# Mutations at a nanobody's interface with a tetratricopeptide repeat protein

The target was a tetratricopeptide repeat protein from *Delftia acidovorans*.

Target sequence: MTNELFAIASEAYNRRNYRKALNLFLESANSEDADSMLMLGVIYGSGKGVEIDFKRSIEWGEKSVAAGSISAILNLGITYRTIGDLVKAKNWFEKSLDAGDVEAALHLAKIYMVRELEVEKMKKYLDIVIIGKDALEIKKTEAVELRKYLFK

Starting nanobody, numbered sequentially like the target: QVQLVESGGGLVQAGGSLRLSCAASGNIYSIKSMGWYRQTPGSQRELVATIERAGRNYAGNTNYVDSVKGRFTISGDNAKNTVYLQMSSLKPEDTAVYYCNLFEKLGDGYDVEFYWGQGTQVTVSS

In silico complex, binder last:
């Protein structure tokens, strides 16, 4: 029963029925579905069908991490970046990269661009994306363009 | 924009094996996970197995419904944006339409999208 709720909730979300999706994701997350917990973090962090609530977004994101979601680690980094806490954002992105999410390296490279003094870290993280076999071609293209732009 | 194409379904005797494949194509921004759901007439789609793209091994990045643990194995080829479901020791209760699913994250923010394939029939006879 609980494994079926995520599919129904995701269809509601795709149709932009965000209030229905929220209620279904809540029911599924109460049965410990990590992907539903991740989606609650997304909904509260983006304000789809509810007012933005970063506190609830973080709480659900952390529950999703505890339930085994690797993607929720990355999303916590995104949430802290949105709040403006770049120290916490960096720490969460590093944790995501350590867990095997190479997309986190692109996020880290962008943070080190803001602090120009960290050029070697920026190069390191861009190269992880460019050389990595797991990165999507669109992400590799973005990393190559960032490297060219910054090291002309 | 994203298209999912399943293959590998068919008719098989109880105790037999099948291997399903699902390839994703199109403008894919970021993949959170791919996976398989199944549906019988009159029922909702139920989870079978998922695999997170980010994971480095099966222990940390896969999830299975209890009824298929030890019989089904999900795996992925990230370079091809393809997932596989190896189904072994098939039972008549596994008879269903199997749907590929892609959970996509859009952009650098919170936007997400869910994609479904057209489904492939798996029929397990006694």
């Amino acid at each position: 029963m609980t494994n079926e709720l995520f599919a129904i909730a995701s269809e509601a979300y795709n149709r932009r029925n965000y209030r229905k999706a929220l209620n279904l994701f809540l029911e599924s997350a109460n049965s410990e579905d990590a992907d539903s917990m991740l989606m609650l973090g997304v909904i509260y962090g983006s304000g789809k069908g509810v007012e933005i609530d970063f506190k609830r977004s973080i709480e659900w994101g952390e529950k999703s991490v505890a339930a085994g979601s690797i993607s929720a680690i990355l999303n916590l980094g995104i949430t802290y970046r949105t709040i403006g806490d770049l120290v916490k954002a960096k720490n969460w992105f590093e944790k995501s990269l350590d867990a095997g999410d190479v997309e986190a390296a692109l996020h880290l490279a962008k943070i080190y661009m803001v602090r120009e003094l960290e050029v070697e870290k920026m190069k390191k993280y861009l190269d992880i994306v460019i050389i990595g076999k797991d990165a999507l071609e669109i992400k590799k293209t973005e990393a190559v363009e960032l490297r060219k732009y910054l090291f002309k | 924009q994203v298209q999912l194409v399943e293959s590998g379904g068919g008719l098989v005797q109880a105790g037999g094996s099948l291997r399903l494949s699902c390839a994703a194509s199109g403008n894919i921004y970021s993949i959170k996970s791919m996976g398989w759901y199944r549906q019988t007439p009159g029922s909702q789609r139920e989870l079978v197995a998922t695999i997170e793209r980010a994971g480095r091994n099966y222990a940390g990045n896969t999830n299975y419904v209890d009824s298929v643990k030890g019989r089904f194995t999900i795996s992925g080829d990230n370079a091809k944006n393809t997932v596989y479901l190896q189904m072994s020791s098939l039972k008549p209760e596994d008879t269903a339409v199997y749907y590929c699913n892609l959970f996509e994250k859009l952009g650098d923010g919170y936007d997400v999208e869910f994609y479904w394939g057209q489904g492939t029939q798996v029929t397990v006879s006694s």

All structures and outcomes described here were predicted by modelling, and none was tested experimentally.

## The binding loops and their target contacts

In the first trial, S30D + R53S + Y110R was a large predicted loss for binding. In the starting design, S30 (CDR1) hydrogen-bonded to target E103, R53 (CDR2) to the backbone of target D134, and Y110 (CDR3) packed against target V42, G45, S46, I78 and T79. The variant could not be placed reliably. An acid facing a glutamate and a charge on a largely nonpolar patch were both plausible causes.

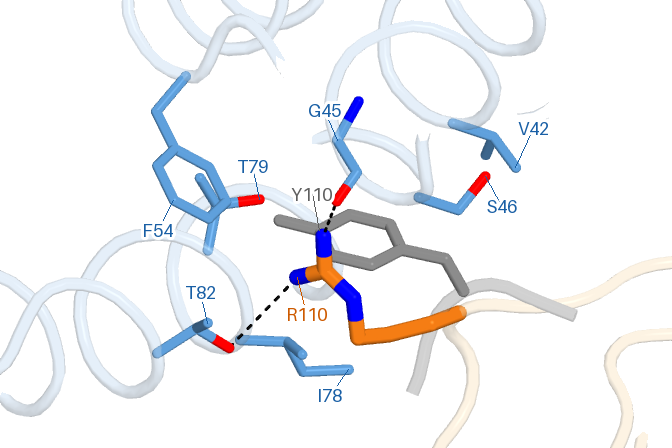
Y110R near target V42, G45, I78 and T79, with the old side chain gray, the new one orange and target residues blue. Each close-up shows one of several predicted models, with close polar atoms joined by dashes; a bond that most other predictions lack is treated as absent in the text.

The E52N + R53T + V112I mutant was expected to bind far less avidly than the incumbent, still the starting design. The binder's E52 (CDR2) had hydrogen-bonded to the backbone of target I70 and S71, R53 had lain against target L136, and V112 (CDR3) against target Y13, M39 and V42. No dependable complex emerged, and the three effects could not be separated.

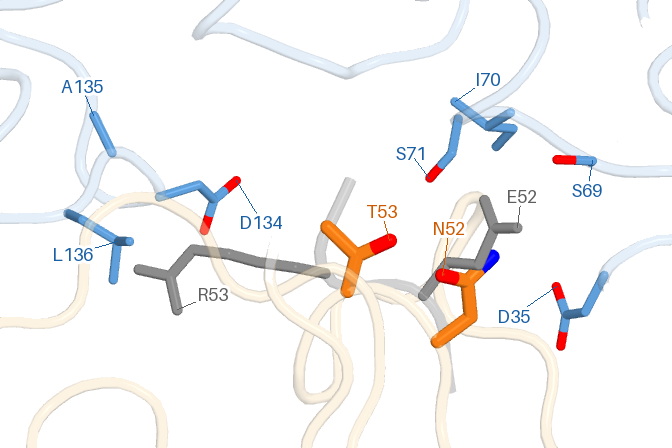
E52N and R53T with target D35, I70, S71, D134 and L136.

Against the target, the R53K + D108E + E113N variant was predicted to perform worse than the incumbent. In CDR3, E108 kept the salt bridge to target K110, and N113, like the glutamate before it, only grazed target N14. The binder's K53, however, lost the arginine's contacts with target D134 and L136, suggesting that positive charge alone was insufficient there.

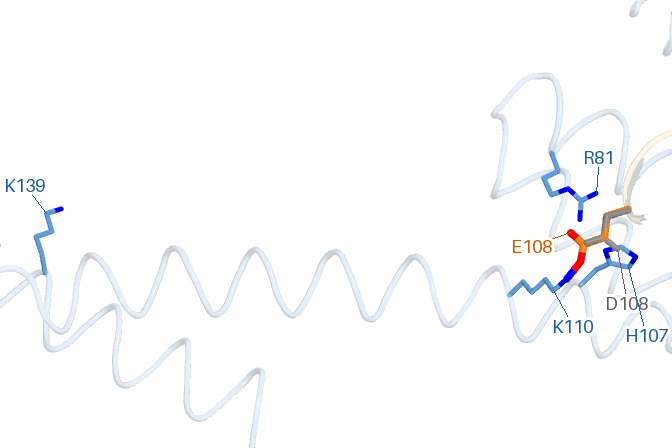
D108E with target R81, H107, K110 and K139.

Following A54L + K105S + Y110H, the binder was predicted to bind more weakly. In CDR2, L54 extended the alanine's contact with target D101 to I70 and G100. In CDR3, the short S105 lost the hydrogen bond to target N75, H110 left the tyrosine's patch for target T82, and the unchanged D108 lost its salt bridge. These CDR3 losses probably outweighed the added packing.

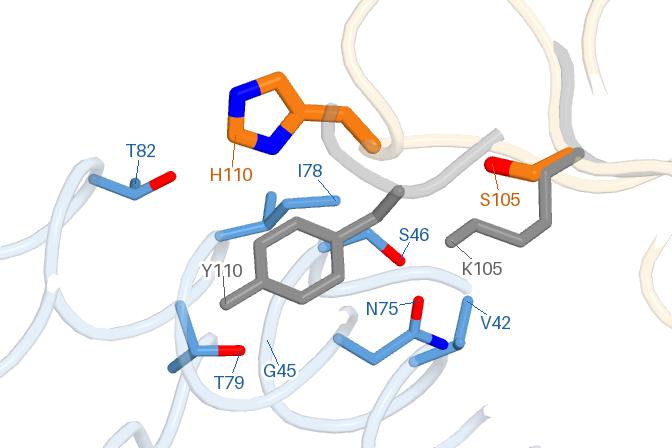
Y110H and K105S with target V42, N75, I78, T79 and T82.

## Nonpolar and charged side chains across the loops

I31N yielded a binder predicted to grip the target far less firmly than the incumbent, with no trustworthy binding geometry. Since I31 (CDR1) had only brushed target L136, its contacts did not explain the result. The isoleucine may have supported the loop's shape in a way that polar asparagine could not.

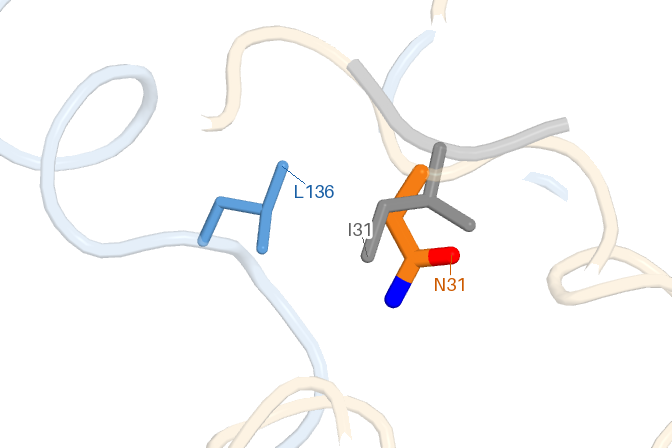
I31N beside target L136.

The model indicated that V112M weakened the interface. Methionine kept the valine's packing against target M39 and V42 but lost target Y13, and new hydrogen bonds from the binder's E52 and N61 did not compensate. A compact, branched side chain apparently fitted this site better than a long, flexible one.

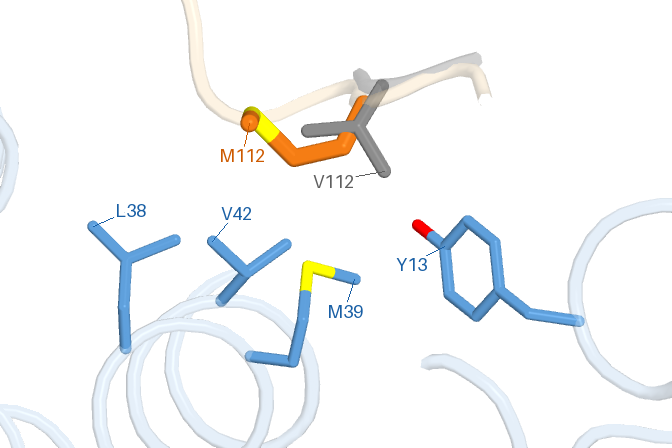
V112M with target Y13, L38, M39 and V42.

Y29R + E52N + D108E was a severe loss for predicted binding and left the binder's position uncertain. Y29 (CDR1) had packed against and hydrogen-bonded to target K139, which an arginine might repel. E52N also altered the group that bonded to the target backbone at I70 and S71. D108E had preserved its salt bridge earlier, making it the less likely cause.

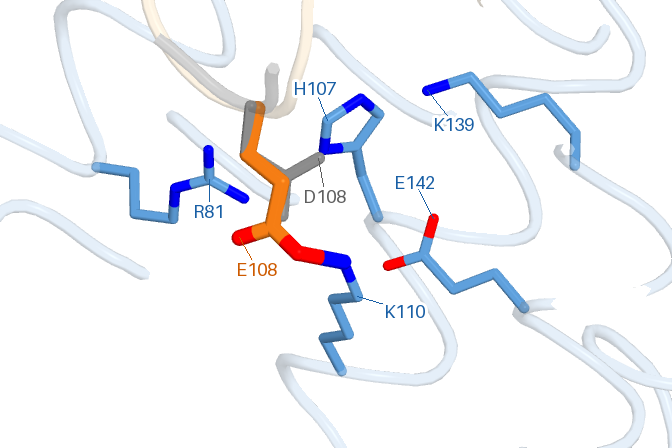
D108E with target R81, H107, K110, K139 and E142.

The K32H + E52D + F114S mutant was expected to bind much less avidly than the incumbent, and no credible complex was obtained. K32 (CDR1) had formed a salt bridge with target D35, and F114 (CDR3) had packed among target F6, S10, Y13, N14 and M39. Mostly neutral histidine and small serine were unlikely to fill those roles, while aspartate shortened the reach of binder position 52.

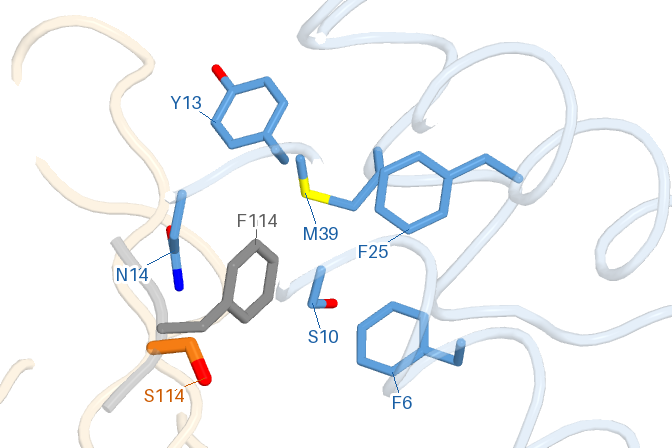
F114S with target F6, S10, Y13, N14 and M39.

## CDR3 and its neighbouring loops

Against the target, the A54V + K105R + Y110L variant performed better in the predictions and became the incumbent. The binder's V54 packed on target I70 in place of D101, and R105 kept the hydrogen bond to target N75 while adding contact with L74. Its L110 gave up the tyrosine's hydrogen bonds to target T79 but packed on target V42, G45, N75 and I78. Elsewhere, E52 gained a hydrogen bond to target S71 and R53 lost its bond to target D134. Better nonpolar packing was a plausible explanation, although no single mutation could be credited.

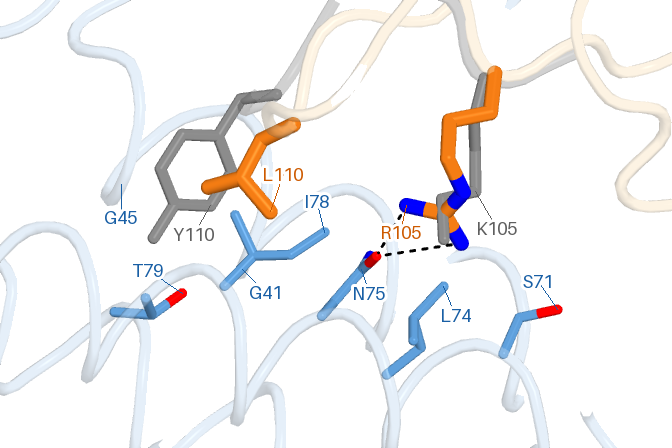
Y110L and K105R with target G45, S71, L74, N75 and I78.

Following F114R, the modelled binder bound far more weakly than the new incumbent and had no reliable placement. This trial isolated the phenylalanine that lay among target F6, Y13 and M39. Arginine presumably could not reproduce the ring's packing and brought a charge into a largely hydrophobic site.

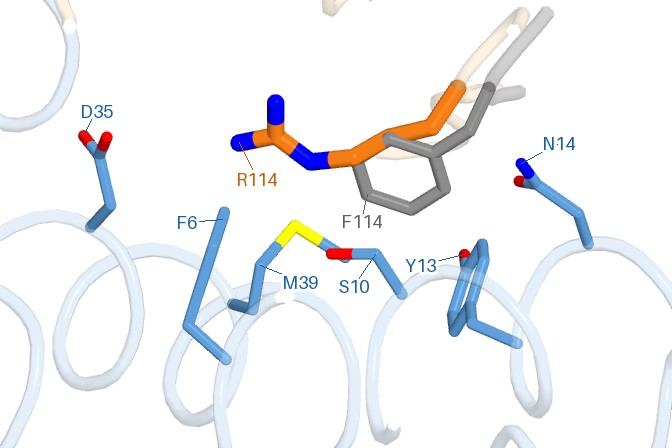
F114R with target F6, S10, Y13, N14 and M39.

R105Y yielded a binder with a much looser predicted grip than the incumbent. Tyrosine still hydrogen-bonded to target N75 but lost the packing on target L74, and the binder's Y29 lost its bond to target K139. Reaching N75 was evidently not enough, and the rigid ring may have shifted the binder.

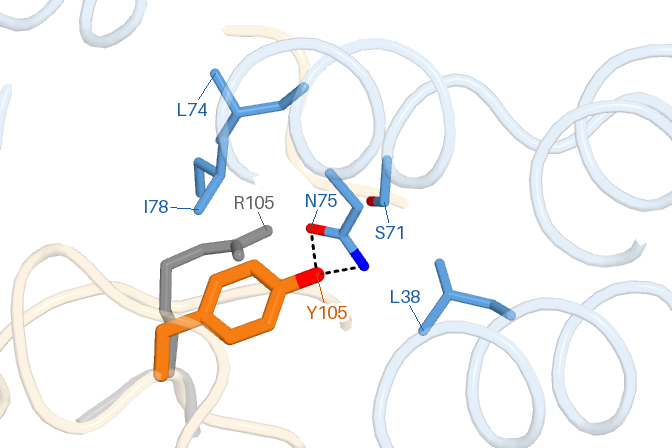
R105Y with target L38, S71, L74, N75 and I78.

According to the model, S30T greatly weakened the interface. Threonine retained a hydroxyl but lost the hydrogen bond to target E103 and merely skimmed target L136. The binder also lost contacts from K32 to target D35, from F103 to target F6 and from R105 to target L74. One added methyl group thus appeared to disturb the fit well beyond CDR1.

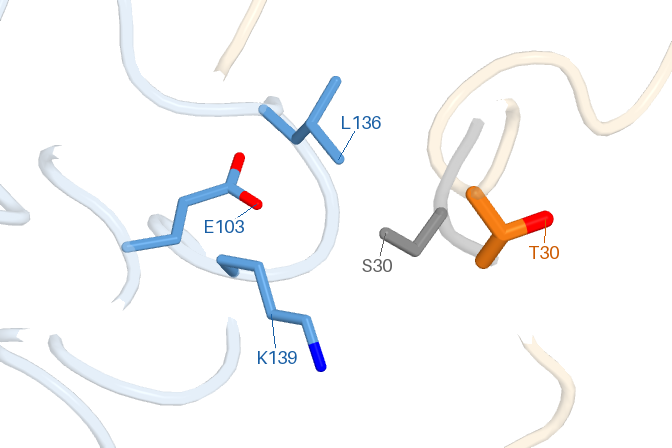
S30T with target E103, L136 and K139.

## Peripheral and central side chains

R56N was a predicted gain for binding and was carried forward. In the incumbent, R56 (CDR2) made only glancing contact with target D134, and asparagine made no persistent contact. The only other change brought the binder's E52 near the like-charged target D35, so the contacts did not account for the gain.

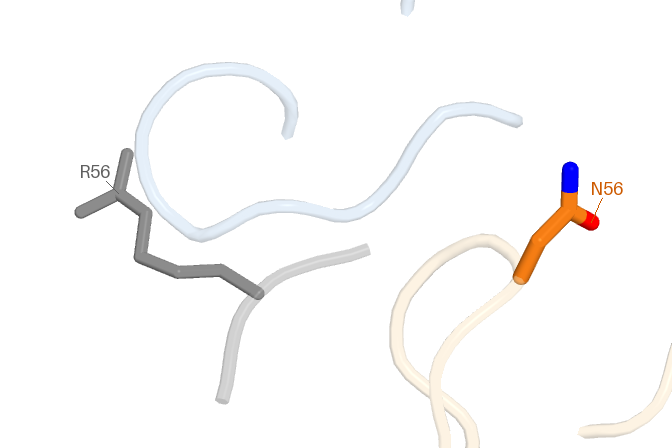
R56N in the superimposed binders, with no target residue close enough to draw.

The S30P + D108G + F114L mutant was expected to bind far less avidly than the incumbent, and its position on the target was unresolved. Proline removed the hydroxyl that bonded to target E103, glycine removed the charge paired with target K110, and leucine replaced the ring beside target F6 and Y13. Any of these could have contributed.

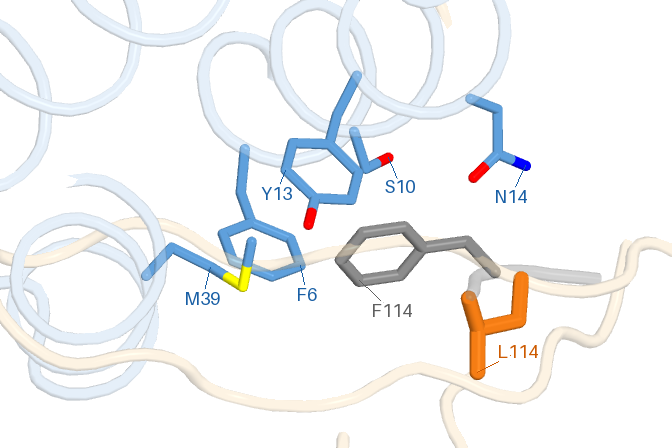
F114L with target F6, S10, Y13, N14 and M39.

Against the target, the E113K variant was predicted to outperform the incumbent and replaced it. Lysine, like glutamate, scarcely reached target N14, but the binder's D111 gained a hydrogen bond to target Y13 and V54 gained packing on target D101. The benefit seemed indirect, perhaps because reversing a charge near the acidic D111 helped CDR3 settle.

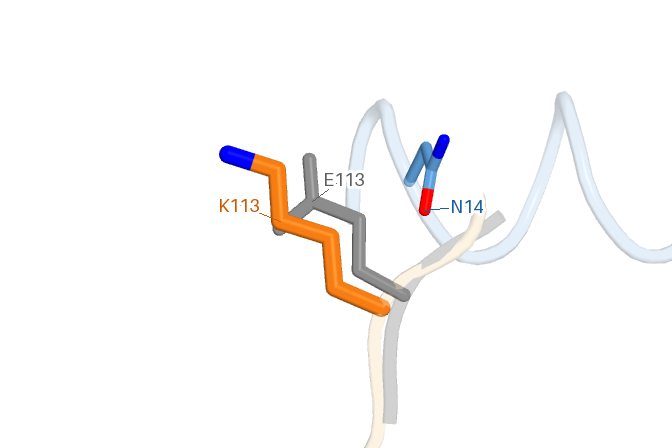
E113K beside target N14.

## The interface as a whole

The best design carried A54V + R56N + K105R + Y110L + E113K. It was predicted to bind far better than the starting design, and its interface was modelled with confidence.

Final sequence: QVQLVESGGGLVQAGGSLRLSCAASGNIYSIKSMGWYRQTPGSQRELVATIERVGNNYAGNTNYVDSVKGRFTISGDNAKNTVYLQMSSLKPEDTAVYYCNLFERLGDGLDVKFYWGQGTQVTVSS

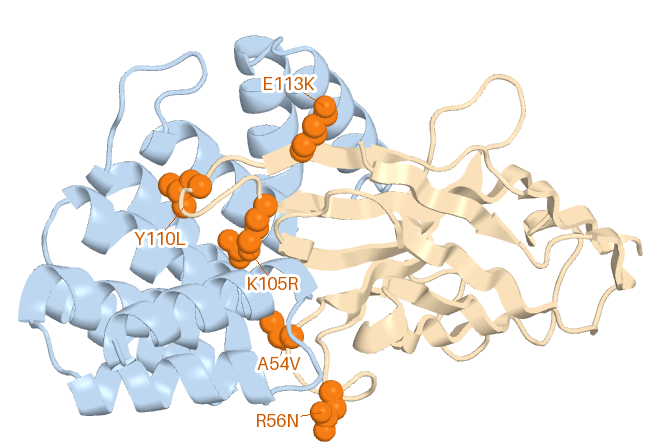
The final complex, with the target pale blue, the binder pale orange and side chains differing from the start as orange spheres.

The predictions favored a binder that covered the target's nonpolar helical surfaces with CDR3. This meant phenylalanine at binder position 114 against target F6, Y13 and M39, compact valine at 112 beside it, and leucine at 110 against target V42 and I78. Arginine at binder position 105 supplied both a hydrogen bond to target N75 and packing on L74, and valine at 54 lay on target I70. The residues at 54, 105 and 110 were introduced together, so their individual benefits remained uncertain.

Around this core, the favored designs kept the binder's Y29 against target K139, a small hydroxyl at S30 for target E103, and E52 and R53 for the target backbone at I70, S71 and D134. They also kept salt bridges from the binder's K32, D108 and D111 to target D35, K110 and K48, respectively. Of these polar positions, only 30 was tested alone.

The clearest changes to avoid in the binder were threonine at 30, asparagine at 31, tyrosine at 105, arginine at 114 and, less severely, methionine at 112. At the margins, the predictions favored asparagine at 56 and lysine at 113, although neither made substantial contact with the target.